Client: The target is the transcriptional regulator MraZ from Actinomycetota, or possibly one domain of it: MFLGEHSHSLDAKGRLILPARFRDQLESAFVTSEVDGCLALWPPAEFEGRSQEMKAKWRGSTAERNQARVFFAGAVDASPDKQGRVAIPAPLRDFAHLSRDVAVTGAWDHVEIWDAATWQEKKRSGELGLAGDGSDSAVPSDSAVPSDASLPSDSSSGN

My starting minibinder is: SPMSIAEFLELYFRGRDERRARALAEMTPEELENPDDILNDAEPNGRYFSEQFQLYLAAQEAAQ

Backbone model:
């Protein structure tokens, strides 16, 4: 089970030091392209399950089959070295638009690797959804958070 | 009956361990100081894995 968020950097060779709490569960690992433009690290058992899901896309649309092709063609043995580093191949770094700074996030049965800026955008969107109002959370010009837990829609106030 | 993904992965890891053991046995003392730089160079396990996995999947598709 993988939980939490970590900020990390790729080295000059495209290697990522895994967070220590993930290492015991990823002694062997596969890295894949994933939905929404991240990479995923899978323990072998979870990679098998994800591969069965992607294999089922062969019976789908042309777009679904192409997603499965990209997943399987890009799947790489990314088992960590003795220092806990995972080597991410350049084609997968290009797919996820990884720069030097990355976010490593627990996603229950796998770990996700995001470009740090892209992750902040996804995180903001998810936080708005969980808060139950993403429509115009721009700060009103004159108010603190209302005490009644309602968020009135008085948007359009300037900074 | 066609080989399962689990069976394929088991064969893959066995072969990987054999290839790594052979590579380690052939390394110089200098290379043995940082063996992972050699074992991961050109990502041969990554490229070998994806090539073997694509062949496996193509064989499964042809058997249907």
């Amino acid at each position: 089970m993988f939980l939490g968020e970590h900020s990390h950097s790729l080295d000059a060779k495209g290697r990522l030091i895994l967070p220590a709490r993930f290492r015991d569960q990823l002694e062997s690992a596969f890295v894949t392209s994933e939905v929404d433009g991240c990479l995923a690290l899978w323990p072998p058992a979870e990679f098998e399950g994800r591969s069965q899901e992607m294999k089922a896309k062969w019976r789908g649309s042309t777009a679904e089959r192409n997603q499965a092709r990209v997943f399987f063609a890009g799947a790489v043995d990314a088992s960590p070295d003795k220092q806990g580093r995972v080597a991410i191949p350049a084609p997968l770094r290009d797919f996820a638009h990884l720069s030097r700074d990355v976010a490593v996030t627990g996603a229950w049965d796998h770990v996700e690797i995001w470009d740090a800026a892209t992750w902040q955008e996804k995180k903001r969107s998810g936080e708005l959804g969980l808060a139950g109002d993403g429509s115009d959370s721009a700060v009103p010009s004159d108010s603190a958070v209302p005490s009644d837990a309602s968020l009135p829609s008085d948007s359009s106030s300037g900074n | 009956s066609p080989m399962s993904i689990a069976e394929f992965l088991e064969l893959y890891f066995r072969g990987r361990d054999e290839r790594r053991a052979r590579a380690l046995a052939e390394m110089t003392p200098e290379e043995l100081e940082n063996p992972d730089d050699i074992l991961n160079d050109a990502e041969p396990n990554g490229r070998y894995f994806s090539e073997q996995f694509q062949l496996y999947l193509a064989a499964q598709e042809a058997a249907q």

Consultant: All structures and binding outcomes here are computed predictions, not measurements.

Client: The first trial is F49L. In the binder's third helix, F49 rests against the target's F30, F47, A75 and V76. Would you expect this substitution to help engagement?

Consultant: No, it should hinder it severely. The prediction no longer settles on a reliable complex. Leucine is hydrophobic too, but probably cannot fill this patch as the broad aromatic ring does. The starting sequence remains the working design.

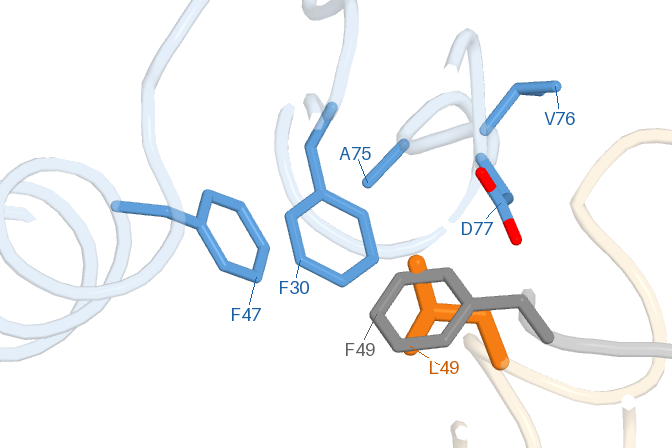
F49L beside target F30, F47, A75 and V76, with the old side chain gray, the new one orange and target residues blue. These views use one predicted model apiece and draw its polar contacts as dashes; the discussion ignores those that don't recur across predictions.

Client: I can only fund variants that improve binding. Does P35A with S50N qualify? P35, in helix 2, has no consistent target contact, while S50, in helix 3, grazes target F72, A73 and A75.

Consultant: It qualifies; predicted binding goes up, and the pair enters the working design. A35 still makes no consistent contact, but N50 hydrogen-bonds to the backbone of target F72, A73 and A75. Binder R16 also gains a hydrogen bond to target S28. Asparagine's longer reach and its amide are a plausible explanation, though neither substitution is tested alone.

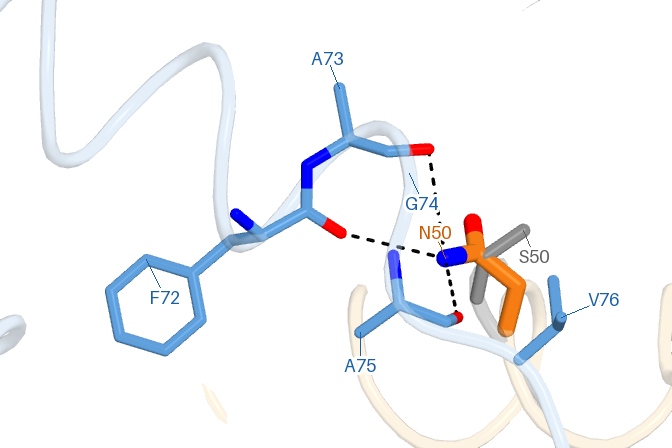
S50N beside target F72, A73 and A75.

Client: Binder loop residue N45 lies against target P89. True or false: N45M changes binding very little compared with the working design.

Consultant: False; predicted binding deteriorates. M45 leans on target D77 instead. Some contacts appear elsewhere, but binder I5 loses target Q52, and binder R16 loses its bond to target S28. The longer, nonpolar side chain may shift how the binder sits. N45 stays.

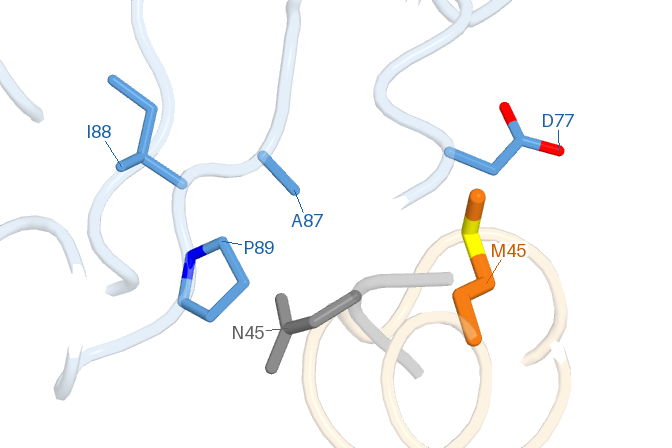
N45M with target D77 and P89.

Client: Should A6P with G46E help? A6, in helix 1, brushes target E48, and G46, in the loop, brushes target V76 and D77.

Consultant: No, the pair should hinder engagement badly, and no dependable binding mode emerges. Proline could disrupt the helix, while glutamate brings bulk and negative charge near target D77. Either could be responsible, and neither is kept.

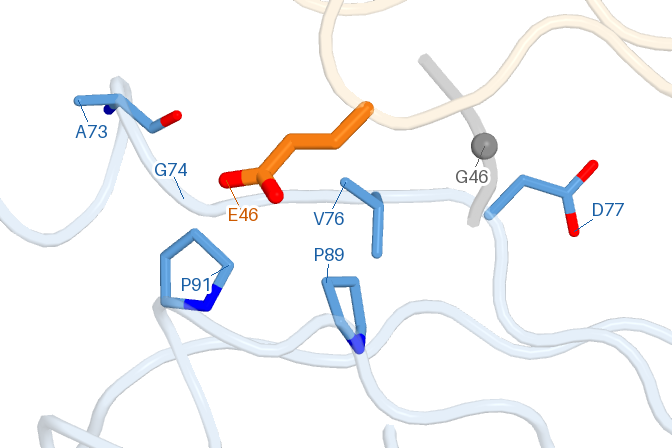
G46E near target V76 and D77.

Client: L57, in helix 3, sits against target F72. Is L57Y worth my budget?

Consultant: It isn't; predicted binding goes down, so L57 stays. Tyrosine still touches target F72 and reaches K55, but binder Q54 loses its hydrogen bond to the F72 backbone, and binder R16 its bond to target S28. The larger ring may displace nearby polar contacts.

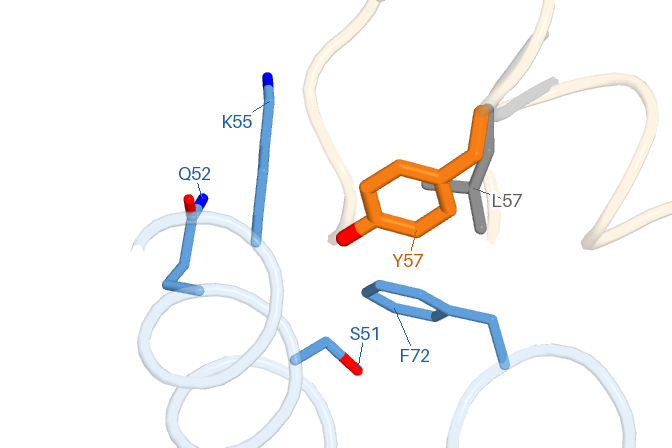
L57Y with target K55 and F72.

Client: I5, in helix 1, contacts target E48 and Q52, and D37, in helix 2, forms salt bridges with target R15 and R85. True or false: I5Q with D37Q makes little difference.

Consultant: False; predicted binding deteriorates sharply, and the pair is dropped. The binder's placement becomes uncertain. Losing the charge that pairs with the arginines could explain this, as could losing isoleucine's nonpolar packing.

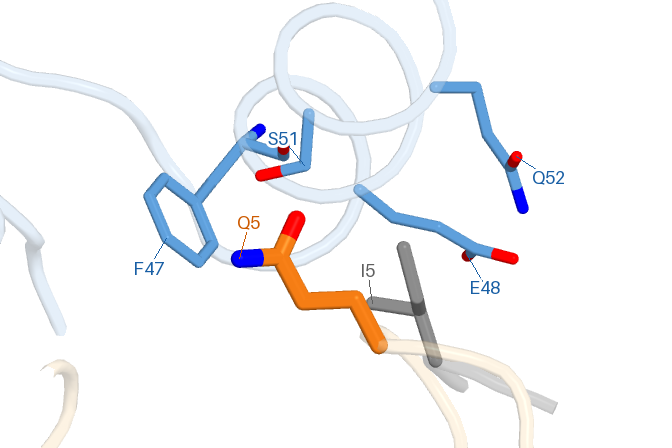
I5Q near target E48, S51 and Q52.

Client: D36, in helix 2, touches target D81 and K82 and hydrogen-bonds to the K82 backbone, though D81 shares its negative charge. Would you expect D36N to help?

Consultant: No, it should hinder engagement greatly, leaving no credible docked structure. Removing a repulsion looks attractive, and the contacts don't readily explain the result. Perhaps the backbone bond depends on aspartate's strong acceptor. D36 stays.

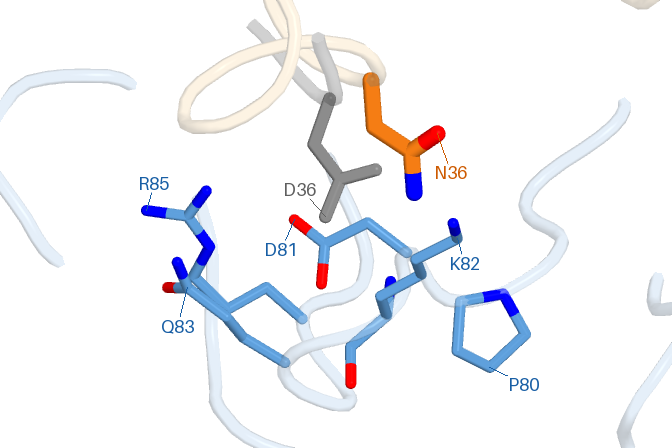
D36N beside target D81 and K82.

Client: F13, in helix 1, lies on target S28, F30 and P44. Does F13L earn funding?

Consultant: It does; predicted binding goes up, and L13 joins the working design. Leucine keeps the same partners, while binder L9 gains contact with target E48 and binder Y12 with target F30. A smaller hydrophobic side chain may let the helix settle more snugly.

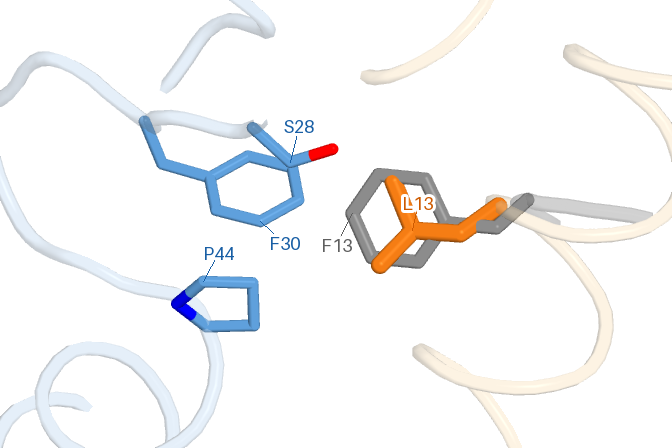
F13L with target S28, F30 and P44.

Client: L9, in helix 1, contacts target F30, F47 and E48, and N50 bonds to the backbone of target F72, A73 and A75. True or false: L9A with N50M leaves binding much the same.

Consultant: False; predicted binding falls steeply, with no well-defined complex. Alanine gives up hydrophobic bulk, and methionine cannot reproduce the amide's hydrogen bonds. I can't divide the blame, and both are discarded.

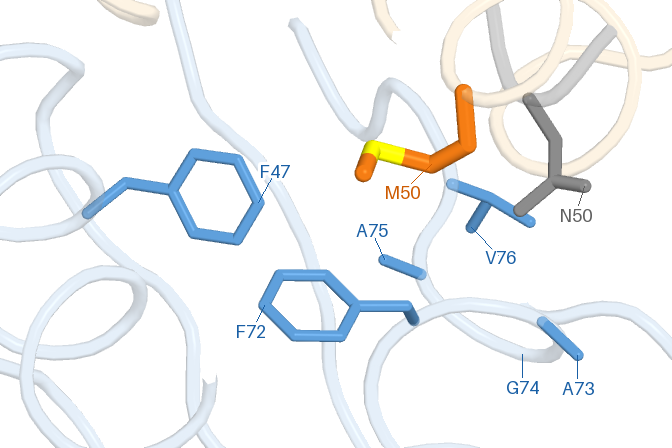
N50M near target F72, A73 and A75.

Client: R16, in helix 1, forms a salt bridge with target D77 and hydrogen bonds with target S28 and S79. Should R16S help?

Consultant: No, it should be a major hindrance, and the prediction cannot place the binder with confidence. Serine is uncharged and presumably too short to span those partners. R16 stays.

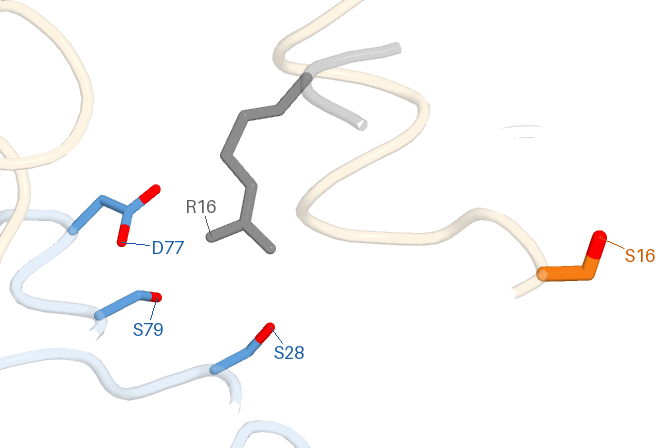
R16S near target S28, D77 and S79.

Client: I5 now rests on target E48, S51 and Q52. Does I5L deserve a place in my budget?

Consultant: It doesn't; predicted binding drops heavily, so I5 stays. No trustworthy arrangement remains. The side chains are the same size, so isoleucine's branching near the backbone may matter, though the contacts alone don't explain so large a loss.

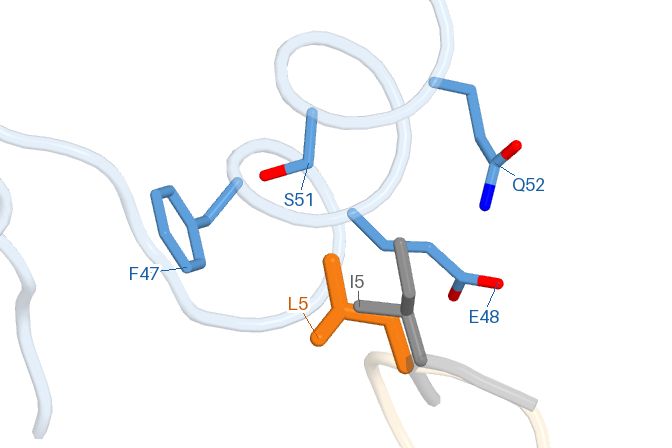
I5L beside target E48, S51 and Q52.

Client: In the current working design, F49 touches target D77 as well as F30, F47, A75 and V76. True or false: F49L has little effect in this setting.

Consultant: False; predicted binding is far poorer, and the docking is again unresolved. The substitutions adopted so far apparently cannot compensate for the missing ring. F49 stays.

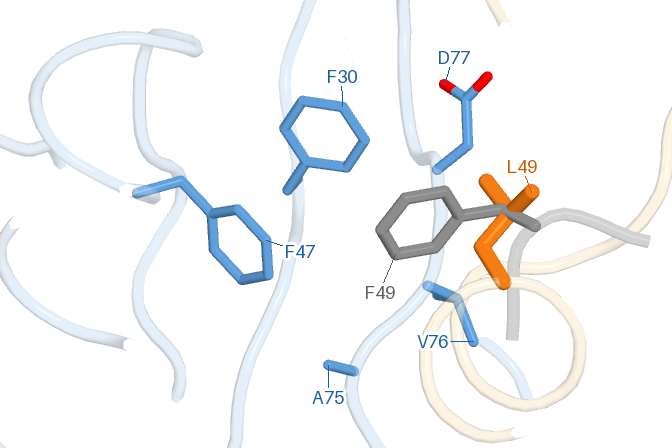
F49L among target F30, F47, A75, V76 and D77.

Client: L13 contacts target S28, F30 and P44. Would you expect L13R to help?

Consultant: No, it should hinder engagement, so L13 stays. Arginine only skims target S28, giving up F30 and P44. Binder L9 also loses target E48, and binder R16 its bond to target S28. A long, charged side chain seems ill suited to this largely nonpolar spot.

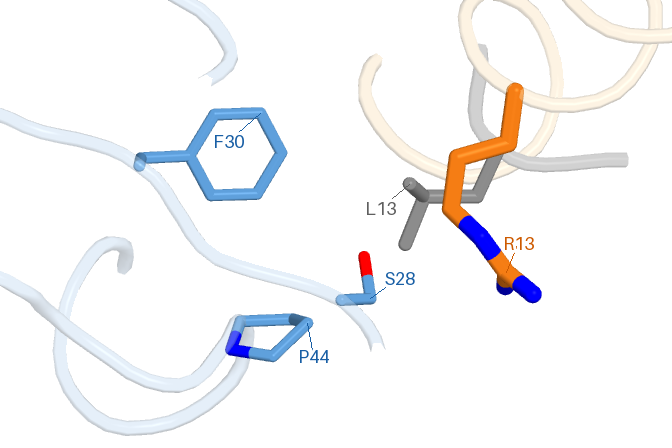
L13R with target S28, F30 and P44.

Client: D36 meets target D81 and K82, and F49 covers the patch around target F30 and F47. Does D36K with F49V qualify for funding?

Consultant: It doesn't; predicted binding goes far down, without a convincing complex. Lysine might pair with target D81, but it sacrifices aspartate's hydrogen-bond acceptor, and valine is much smaller than phenylalanine. Both positions are sensitive in single trials, so either could contribute. Neither substitution is kept.

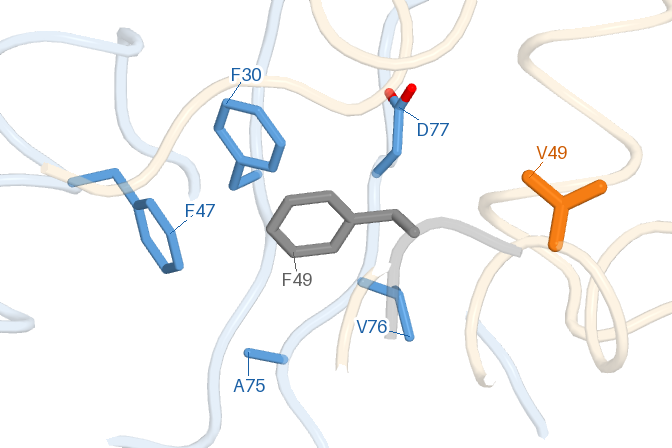
F49V near target F30, F47, A75 and V76.

Client: L13 lies on target S28, F30 and P44, and F49 meets F30 too, along with F47 and the stretch from A75 to D77. True or false: L13I with F49M barely alters binding.

Consultant: False; predicted binding worsens greatly, and the pair is set aside. The binder has no reliable position, although both side chains remain hydrophobic. Losing the ring may be enough, so this says little about isoleucine at position 13.

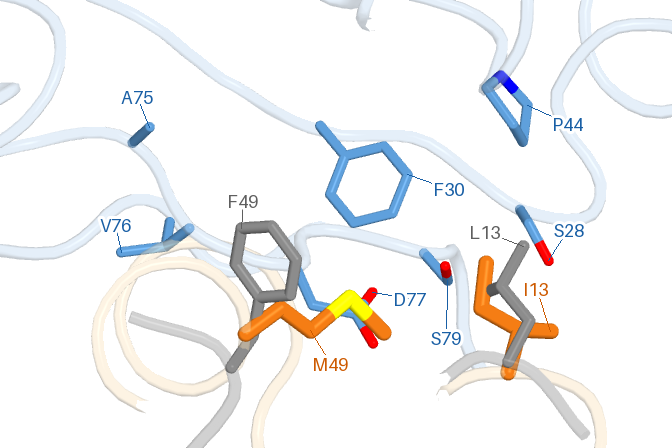
F49M and L13I near target S28, F30, P44, A75 and V76.

Client: Y12, in helix 1, touches target F30 and hydrogen-bonds to target D77, while D37 pairs with target R15 and R85. Should Y12A with D37I help?

Consultant: No, the pair should strongly hinder engagement, and no clear binding mode survives. Alanine lacks tyrosine's ring and hydroxyl, and isoleucine cannot form salt bridges. Either loss could matter, and both original residues stay.

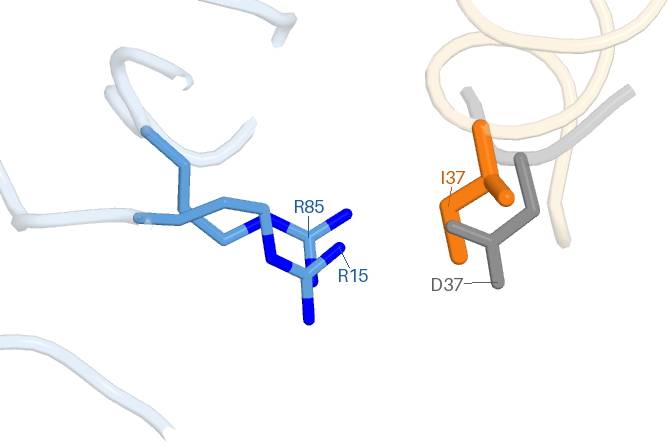
D37I near target R15 and R85.

Client: Binder R47, in helix 3, has no lasting contact with the target. Is R47E worth paying for?

Consultant: It isn't; predicted binding falls a long way, and the complex becomes uncertain. Direct contacts offer no explanation. Reversing the charge might disturb the binder's own fold or its electrostatic match with the target. R47 stays.

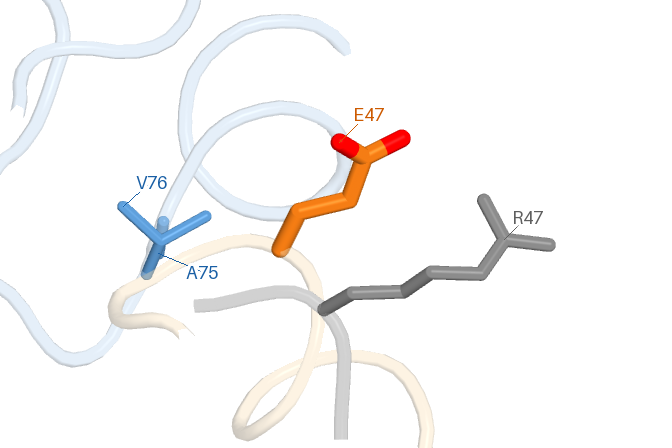
R47E with target A75 and V76.

Client: Binder loop residue E43 also lacks a consistent target contact. True or false: E43D changes binding very little.

Consultant: False; predicted binding improves, and D43 enters the working design. It makes no consistent contact either, so the interface doesn't explain the gain. A shorter side chain with the same charge might suit the loop's shape.

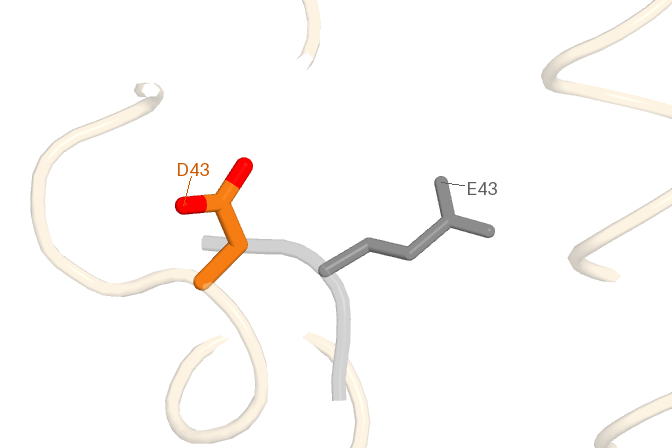
E43D, with no target residue close enough to be drawn.

Client: N45 now only brushes target V76, P89, A90 and P91. Would you expect N45M to help here?

Consultant: No, it should hinder engagement severely, this time without a dependable complex. Such light contacts explain little, but both trials of this substitution fit the idea that asparagine supports the binder's loop shape. N45 stays.

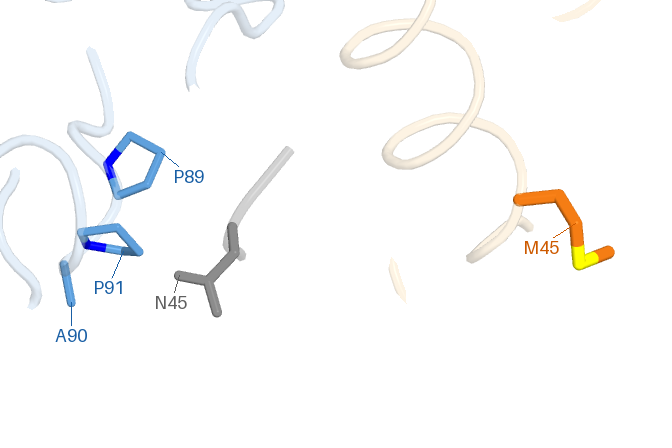
N45M near target P89, A90 and P91.

Client: Which design is best overall?

Consultant: The one carrying F13L, P35A, S50N and E43D, which has a confidently modelled interface and is predicted to bind far better than the start: SPMSIAEFLELYLRGRDERRARALAEMTPEELENADDILNDADPNGRYFNEQFQLYLAAQEAAQ

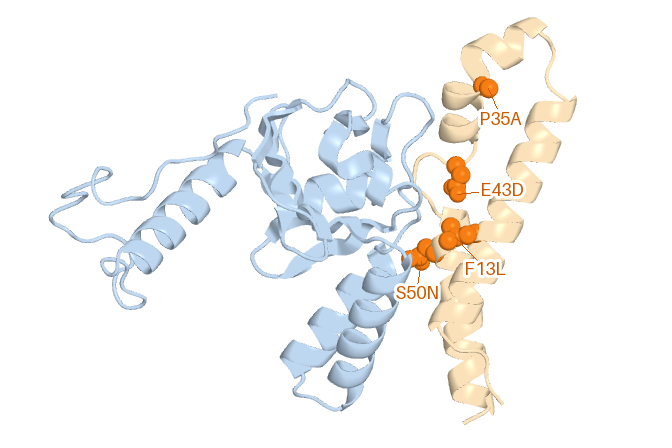
The final complex, with the target pale blue, the binder pale orange and side chains that differ from the start as orange spheres.

Client: What does this target want from a binder?

Consultant: The predictions favor closely fitted hydrophobic side chains around target F30, F47 and F72. That means phenylalanine at binder position 49, leucine over phenylalanine or arginine at 13, and leucine over tyrosine at 57. Binder L9 and F53 add packing, though neither is tested alone, and isoleucine is preferred at 5, against the target helix bearing E48 and Q52.

Around that core, they favor specific polar partners: binder R16 for target S28, D77 and S79, and binder D36 for the target K82 backbone. The model also pairs binder N50 with the backbone of target F72, A73 and A75, binder Y12 with target D77, and binder D37 with target R15 and R85, although those positions change only in paired trials. Binder N40 and D41 add links to target D81 and K13, respectively.

The predictions argue against shrinking the binder's F49 or R16, neutralizing its D36, placing methionine at 45 or reversing the charge at 47. Even similar side chains are not safely interchangeable, and positions with no direct contact can matter, as the preference for aspartate at 43 suggests.